The target is a sigma factor from Microbacteriaceae.

Target sequence: MLEGMVIDGLEIPDDGTTRVDRVGVLLGRIAEGDESAFARLYDLLSPRVFGLIVATVGDRAQSERVLQDVFLEVWRAAARFAPAGERGRPWVLAIAQRRAADAATA

Starting minibinder sequence: SLSSEQLRDVQRKLMRLIIKKGYSSDNLDESVKSAYETLQKDPEFAKYGISLDDFREVFESIYKNLQ

All structures and binding outcomes described here are computational predictions, not measurements.

## Trial 1: I19R

In the binder's first helix, I19R replaces an isoleucine that rests against the target's Glu35, Phe38 and Trp75. The modelled interface deteriorates, and the starting design remains the parent sequence. The variant has no reliable placement on the target, so its contacts are unknown. This parent may depend on the isoleucine's hydrophobic contact with the aromatic rings.

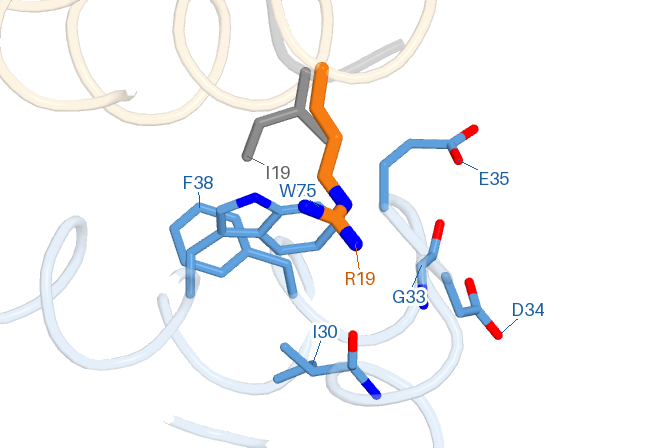
I19R overlaid on the parent's pose, with the old side chain gray, the new one orange, and target residues including Glu35, Phe38 and Trp75 blue. Here and below, any dashes link polar atoms that lie close in one sampled model; the text goes by what most predictions agree on, which may be fewer bonds.

## Trial 2: K20M

K20M changes the next binder residue, a lysine lying against the target's Glu35. The substitution is expected to reduce affinity and is dropped. No dependable binding geometry emerges. A plausible cause is the loss of a positive charge beside the glutamate, although the lysine forms no salt bridge with it.

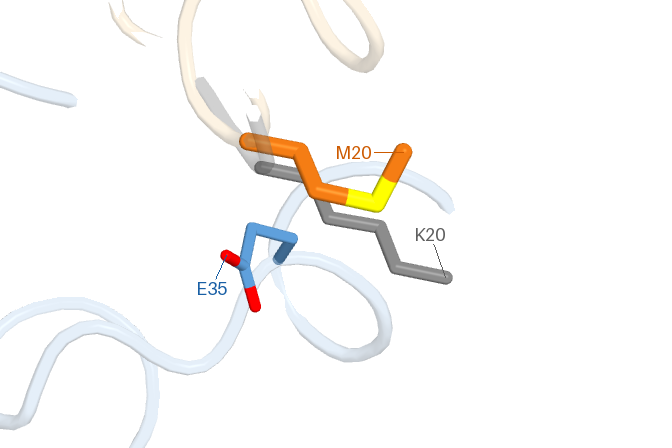
K20M beside the target's Glu35.

## Trial 3: Q11N

Gln11, in the binder's first helix, only grazes the target's Tyr42, Glu64 and Gln68, and Q11N shortens it by a methylene. The modelled interface improves, so Q11N enters the parent sequence. Asn11 hydrogen-bonds to the target's Gln68, while binder Ser4 loses its packing against target Arg60. The shorter side chain probably holds the amide at a better distance for pairing.

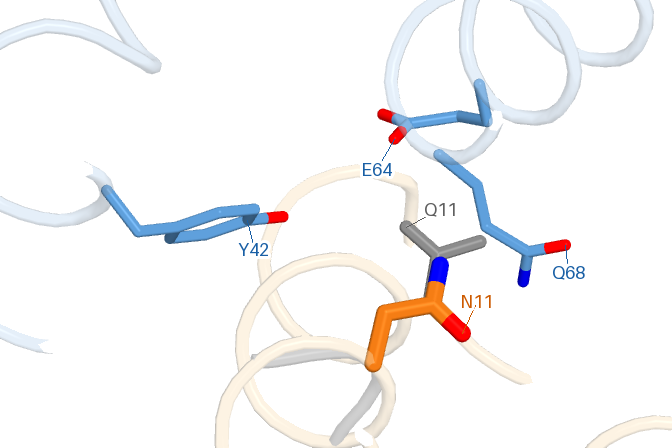
Q11N with the target's Tyr42, Glu64 and Gln68.

## Trial 4: I19R with Asn11

I19R is now made in the parent carrying Asn11, where binder Ile19 still touches the target's Glu35, Phe38 and Trp75. Predicted affinity is greatly reduced, and the isoleucine stays. The complex is too uncertain for contacts to be read. Lost hydrophobic packing is again a possible cause, but it does not explain the larger penalty.

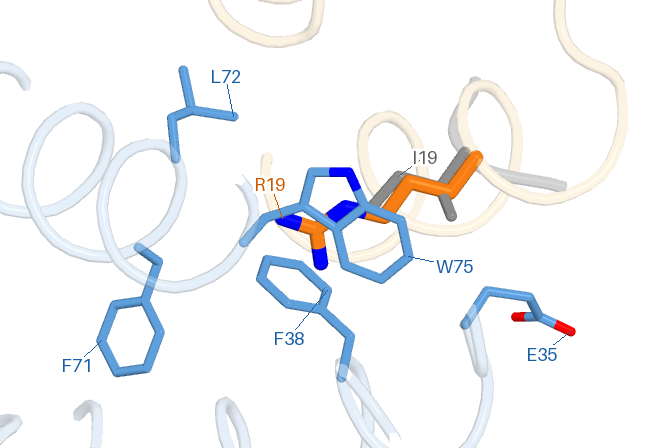
I19R overlaid on the parent's pose, among the target's Glu35, Phe38, Phe71, Leu72 and Trp75.

## Trial 5: R12H

The binder's Arg12, in the first helix, leans on target Tyr42 and forms a salt bridge with target Asp43. With R12H the modelled interface deteriorates sharply, and the parent sequence is retained. The variant cannot be positioned with confidence. Histidine is shorter and mostly uncharged at neutral pH, so it probably cannot sustain the salt bridge.

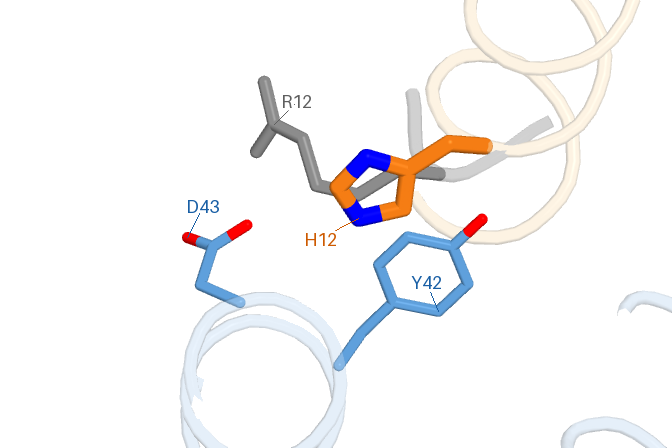
R12H with the target's Tyr42 and Asp43.

## Trial 6: N65K

N65K lies in the binder's fourth helix, where Asn65 contacts the target's Leu72 and has a backbone hydrogen bond with its Arg76. This substitution is expected to enhance affinity and is carried forward. Lys65 keeps both interactions, adding a hydrogen bond to target Gln68 and a salt bridge with target Asp69. Lysine seems suited here because its hydrocarbon stem can cover the leucine while its charged tip reaches the aspartate.

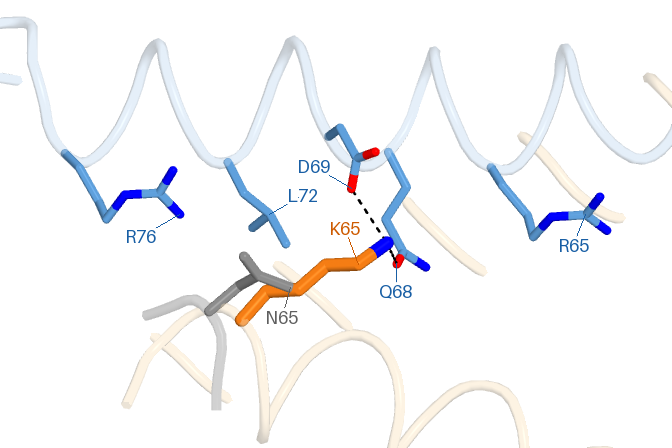
N65K among the target's Arg65, Gln68, Asp69, Leu72 and Arg76.

## Trial 7: R16I

Back in the binder's first helix, R16I replaces an arginine that touches the target's Glu35 and Ala39 and hydrogen-bonds to its Ser36. The modelled interface improves, and Ile16 joins Asn11 and Lys65 in the parent sequence. The isoleucine settles against target Phe38 and Ala39. Elsewhere, binder Met15 gains contact with target Gln68, and binder Arg8 loses its backbone hydrogen bond to target Tyr42. Compact packing on this nonpolar patch appears to be worth more than the lost hydrogen bonds.

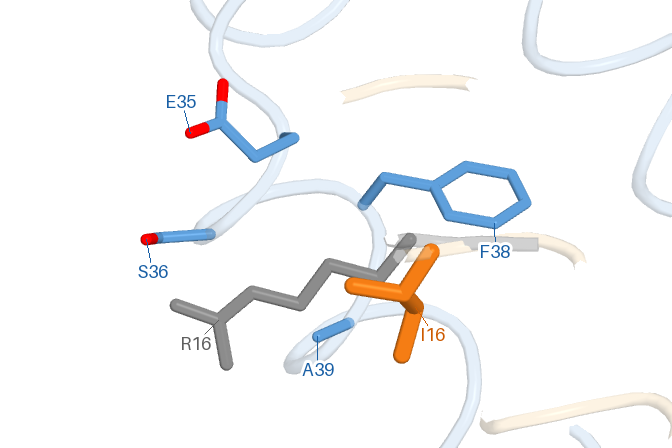
R16I with the target's Glu35, Ser36, Phe38 and Ala39.

## Trial 8: R8Y

R8Y alters a first-helix arginine that lies against the target's Phe50, Glu64 and Leu67, forming a salt bridge with Glu64 but sitting near the like charge of target Arg60. The change is expected to reduce affinity and is not kept. Tyr8 contacts the target's Tyr42 and Leu67 and hydrogen-bonds to its Ser46, giving up Phe50 and the salt bridge. Binder Ser4 also loses a hydrogen bond to target Glu64, and binder Met15 leaves target Phe38. The rigid ring may fit poorly enough to disturb its neighbours.

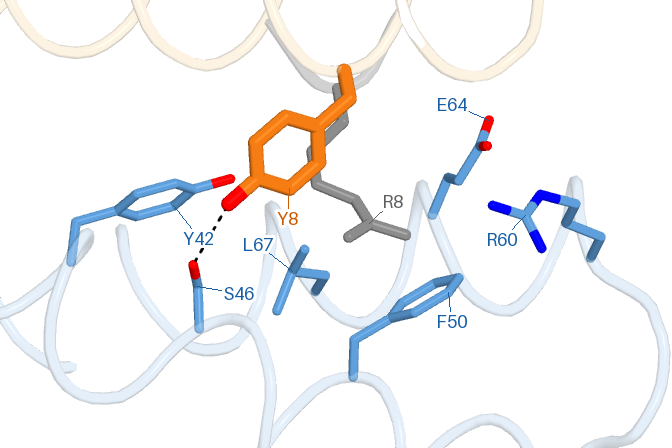
R8Y among the target's Tyr42, Ser46, Phe50, Arg60, Glu64 and Leu67.

## Trial 9: I19R with Asn11, Ile16 and Lys65

In the current parent sequence, I19R again removes an isoleucine that meets the target's Glu35, Phe38 and Trp75. The modelled interface is about as good as before, and Ile19 is retained. Arg19 touches only Trp75, while binder Arg8 shifts from target Phe50 toward Tyr42 and Ser46. The substitutions acquired since trial 4 may together anchor the binder well enough to tolerate this arginine, which suggests that a substitution's cost depends on its background.

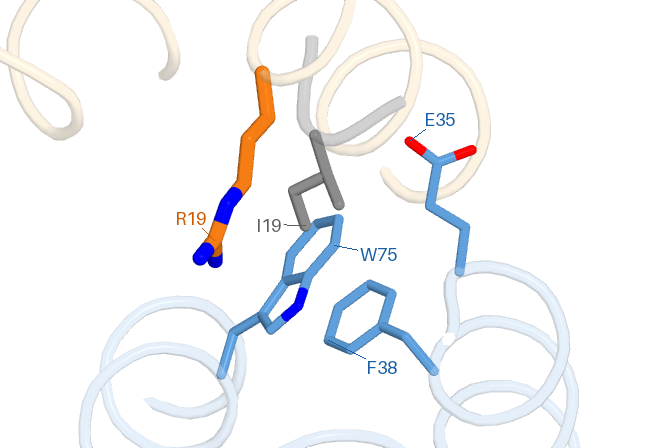
I19R with the target's Glu35, Phe38 and Trp75.

## Trial 10: I16M

I16M puts a longer, more flexible side chain where binder Ile16 meets the target's Phe38 and Ala39. The modelled interface deteriorates, so isoleucine stays. Met16 keeps both contacts and also reaches target Tyr42, but binder Met15 loses its packing against target Phe38 and Gln68. The extra reach apparently comes at the neighbouring residue's expense.

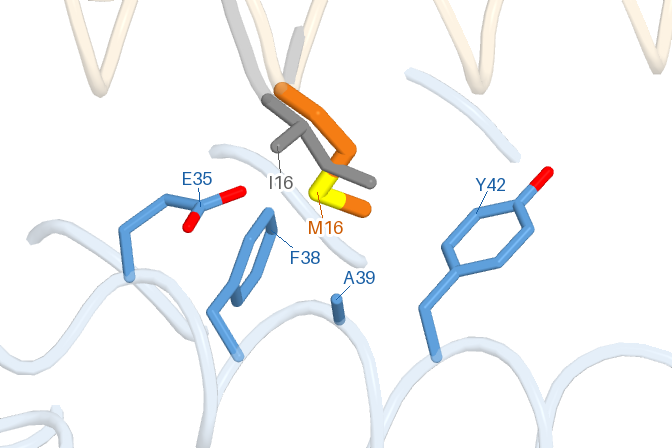
I16M with the target's Glu35, Phe38, Ala39 and Tyr42.

## Trial 11: R8L

Binder Arg8 still contacts the target's Phe50 and Leu67 and pairs with its Glu64, close to its positively charged Arg60. R8L is expected to enhance affinity greatly and becomes part of the parent sequence. Leu8 nestles among the target's Ser46, Pro47, Phe50 and Leu67, with a backbone hydrogen bond to its Tyr42. The binder's Leu2 and Ser3 gain backbone hydrogen bonds to target Arg60, and binder Leu7 reaches target Phe50.

Leucine probably fills a largely hydrophobic pocket, and removing the charge may let the binder's N-terminus approach Arg60. These gains seem to outweigh the lost salt bridge and the contacts given up by the binder's Ser4, Lys65 and Leu66.

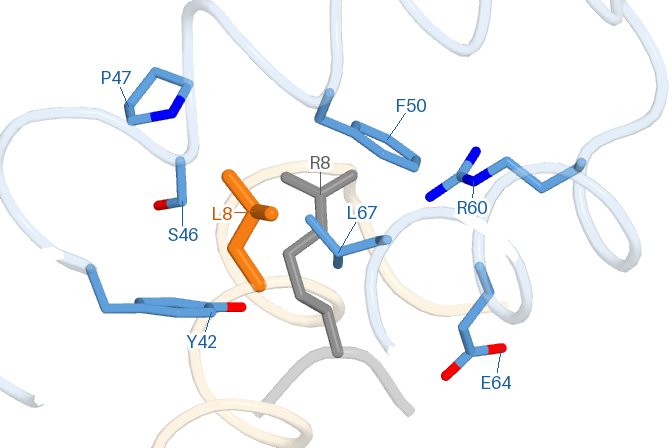
R8L among the target's Tyr42, Ser46, Pro47, Phe50, Arg60, Glu64 and Leu67.

## Trial 12: K65E

K65E reverses a charge in the binder's fourth helix. The lysine lies along the target's Gln68, Asp69 and Leu72, forms a salt bridge with Asp69 and hydrogen-bonds to the backbone of target Arg65. The modelled interface deteriorates, and lysine is kept. Glu65 still touches Leu72 and finds a salt bridge with target Arg76, but it sits against the negative Asp69. That repulsion, with the lost lysine interactions, likely outweighs the new pairing.

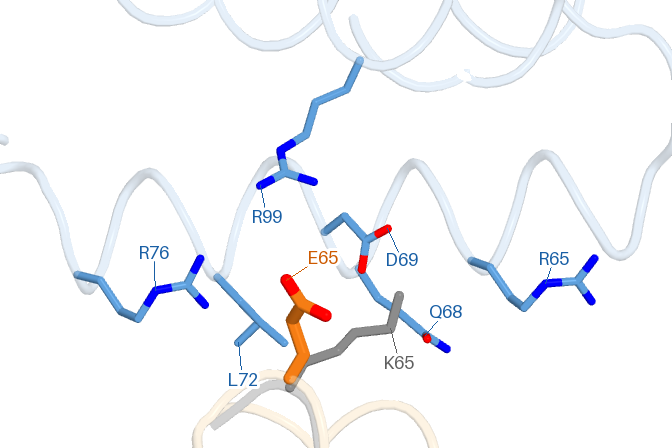
K65E with target residues including Arg65, Gln68, Asp69, Leu72 and Arg76.

## Trial 13: R12M

R12M places a long, neutral side chain where binder Arg12 contacts the target's Tyr42 and forms a salt bridge with its Asp43. A large reduction in affinity is predicted, and the substitution is discarded. Met12 retains Tyr42 but loses Asp43, and the binder's Leu7 and Asn11 shed some packing. Taken with the histidine result, this points to the charge pair as the arginine's main contribution.

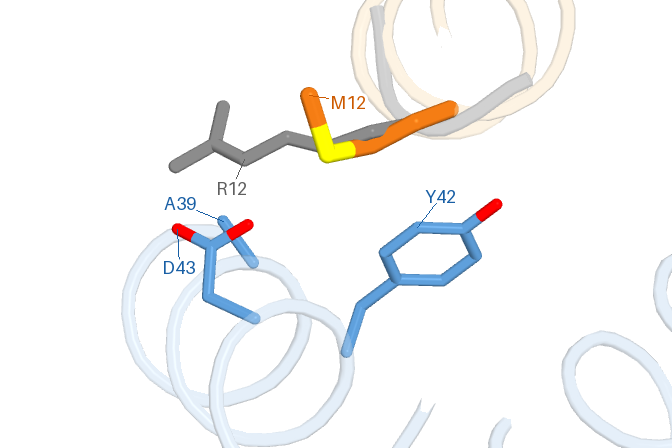
R12M with the target's Ala39, Tyr42 and Asp43.

## Trial 14: K21E

K21E reverses the charge of a lysine in the binder's first helix that has no persistent contact with the target. Expected affinity is essentially unchanged, and the parent sequence keeps Lys21. The glutamate finds no lasting partner either, which probably explains why either charge is tolerated.

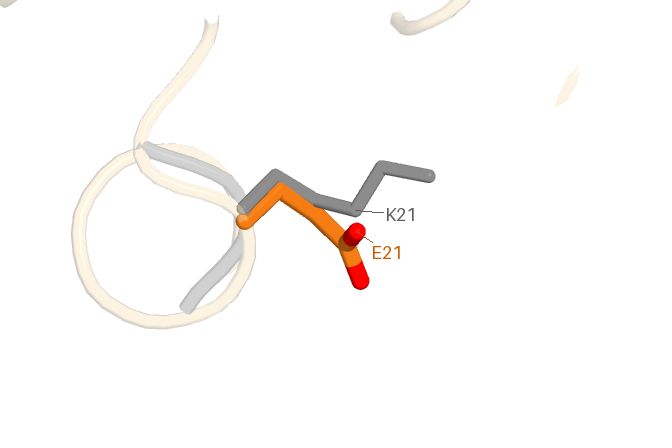
K21E, with no target residue near enough to be shown.

## Trial 15: L8F

Binder Leu8 sits among the target's Ser46, Pro47, Phe50 and Leu67, with a backbone hydrogen bond to its Tyr42, and L8F makes this residue aromatic. The modelled interface deteriorates markedly, so leucine remains. Phe8 keeps only Phe50 and Leu67. The binder's Leu2 and Ser3 lose their bonds to target Arg60, although its Ser4 gains one, and binder Leu7 parts from Phe50. As with tyrosine, the ring seems too bulky or flat for the pocket.

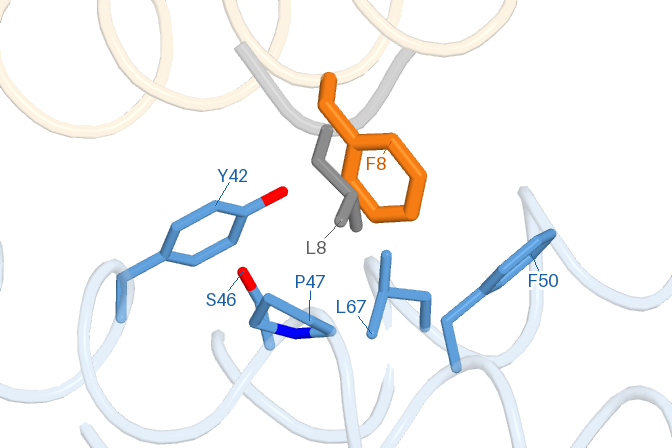
L8F among the target's Tyr42, Ser46, Pro47, Phe50 and Leu67.

## Trial 16: L8N

L8N swaps the same binder leucine, held between the target's Ser46, Pro47, Phe50 and Leu67, for a polar residue of similar size. This is expected to reduce affinity substantially and is not adopted. Asn8 hydrogen-bonds to target Tyr42 but makes none of leucine's packing contacts, and the binder's Leu2, Ser3 and Leu7 suffer the same losses as with phenylalanine. The pocket appears to need a nonpolar surface as well as a suitable size.

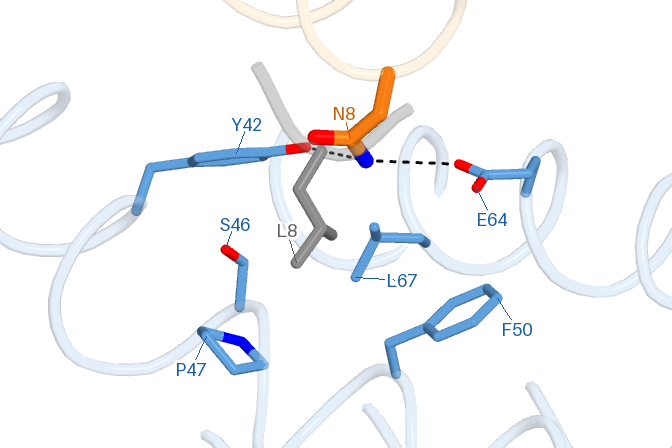
L8N among the target's Tyr42, Ser46, Pro47, Phe50, Glu64 and Leu67.

## Trial 17: L7A

L7A trims a leucine in the binder's first helix that touches the target's Phe50, Arg60 and Glu64. The modelled interface deteriorates, leaving the parent sequence as it is. Ala7 merely brushes Glu64. Binder Leu8 also loses target Ser46 and Pro47, and binder Asn11 loses a hydrogen bond to Glu64. Leu7 therefore probably helps seat its neighbours besides making contacts of its own.

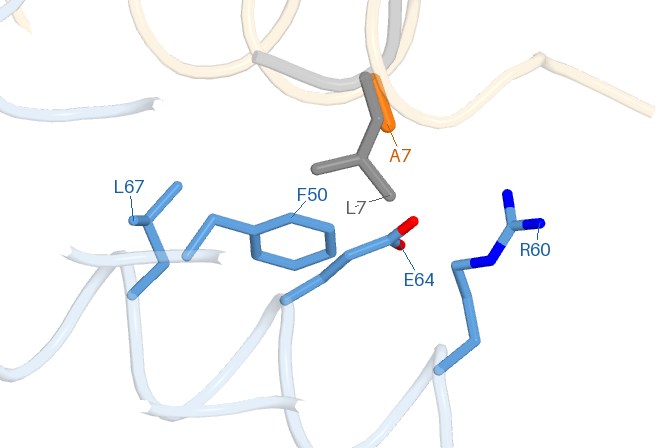
L7A with the target's Phe50, Arg60, Glu64 and Leu67.

## The best design and what the target favors

The best design carries R8L, Q11N, R16I and N65K. Its interface is predicted with confidence and is greatly improved over that of the starting design.

Final sequence: SLSSEQLLDVNRKLMILIIKKGYSSDNLDESVKSAYETLQKDPEFAKYGISLDDFREVFESIYKKLQ

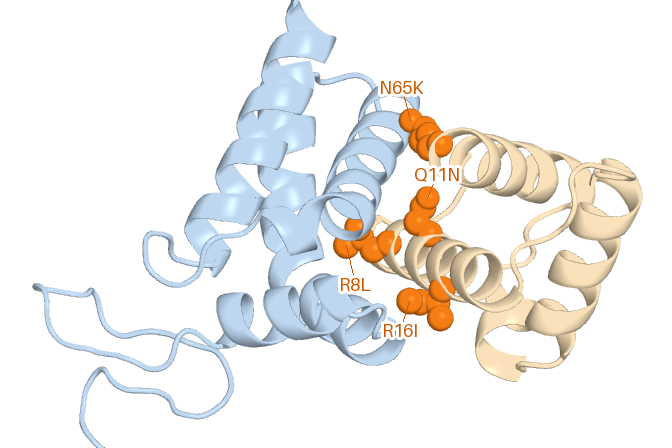
The final complex, with the target pale blue, the binder pale orange and the substituted side chains as orange spheres.

The predictions favor a binder whose first helix carries most of the interface through hydrophobic side chains. Binder Leu7 and Leu8 cover the region around target Phe50, with leucine clearly preferred at position 8. Further along, the binder's Met15, Ile16 and Ile19 gather around target Phe38. Position 16 favors a compact, branched residue, and isoleucine is the safer choice at 19, where arginine is at best neutral. Methionine at 15 is well packed but untested.

Among polar residues, the predictions favor a short amide at binder position 11 for target Gln68, arginine at 12 for target Asp43, and lysine at 65, in the fourth helix, for target Asp69. Lysine at 20, beside target Glu35, also appears worth keeping, whereas the charge at 21 matters little.

On the binder, the predictions argue against aromatic or polar side chains at position 8, truncation at 7, methionine at 16, loss of the positive charge at 12 and a negative charge at 65.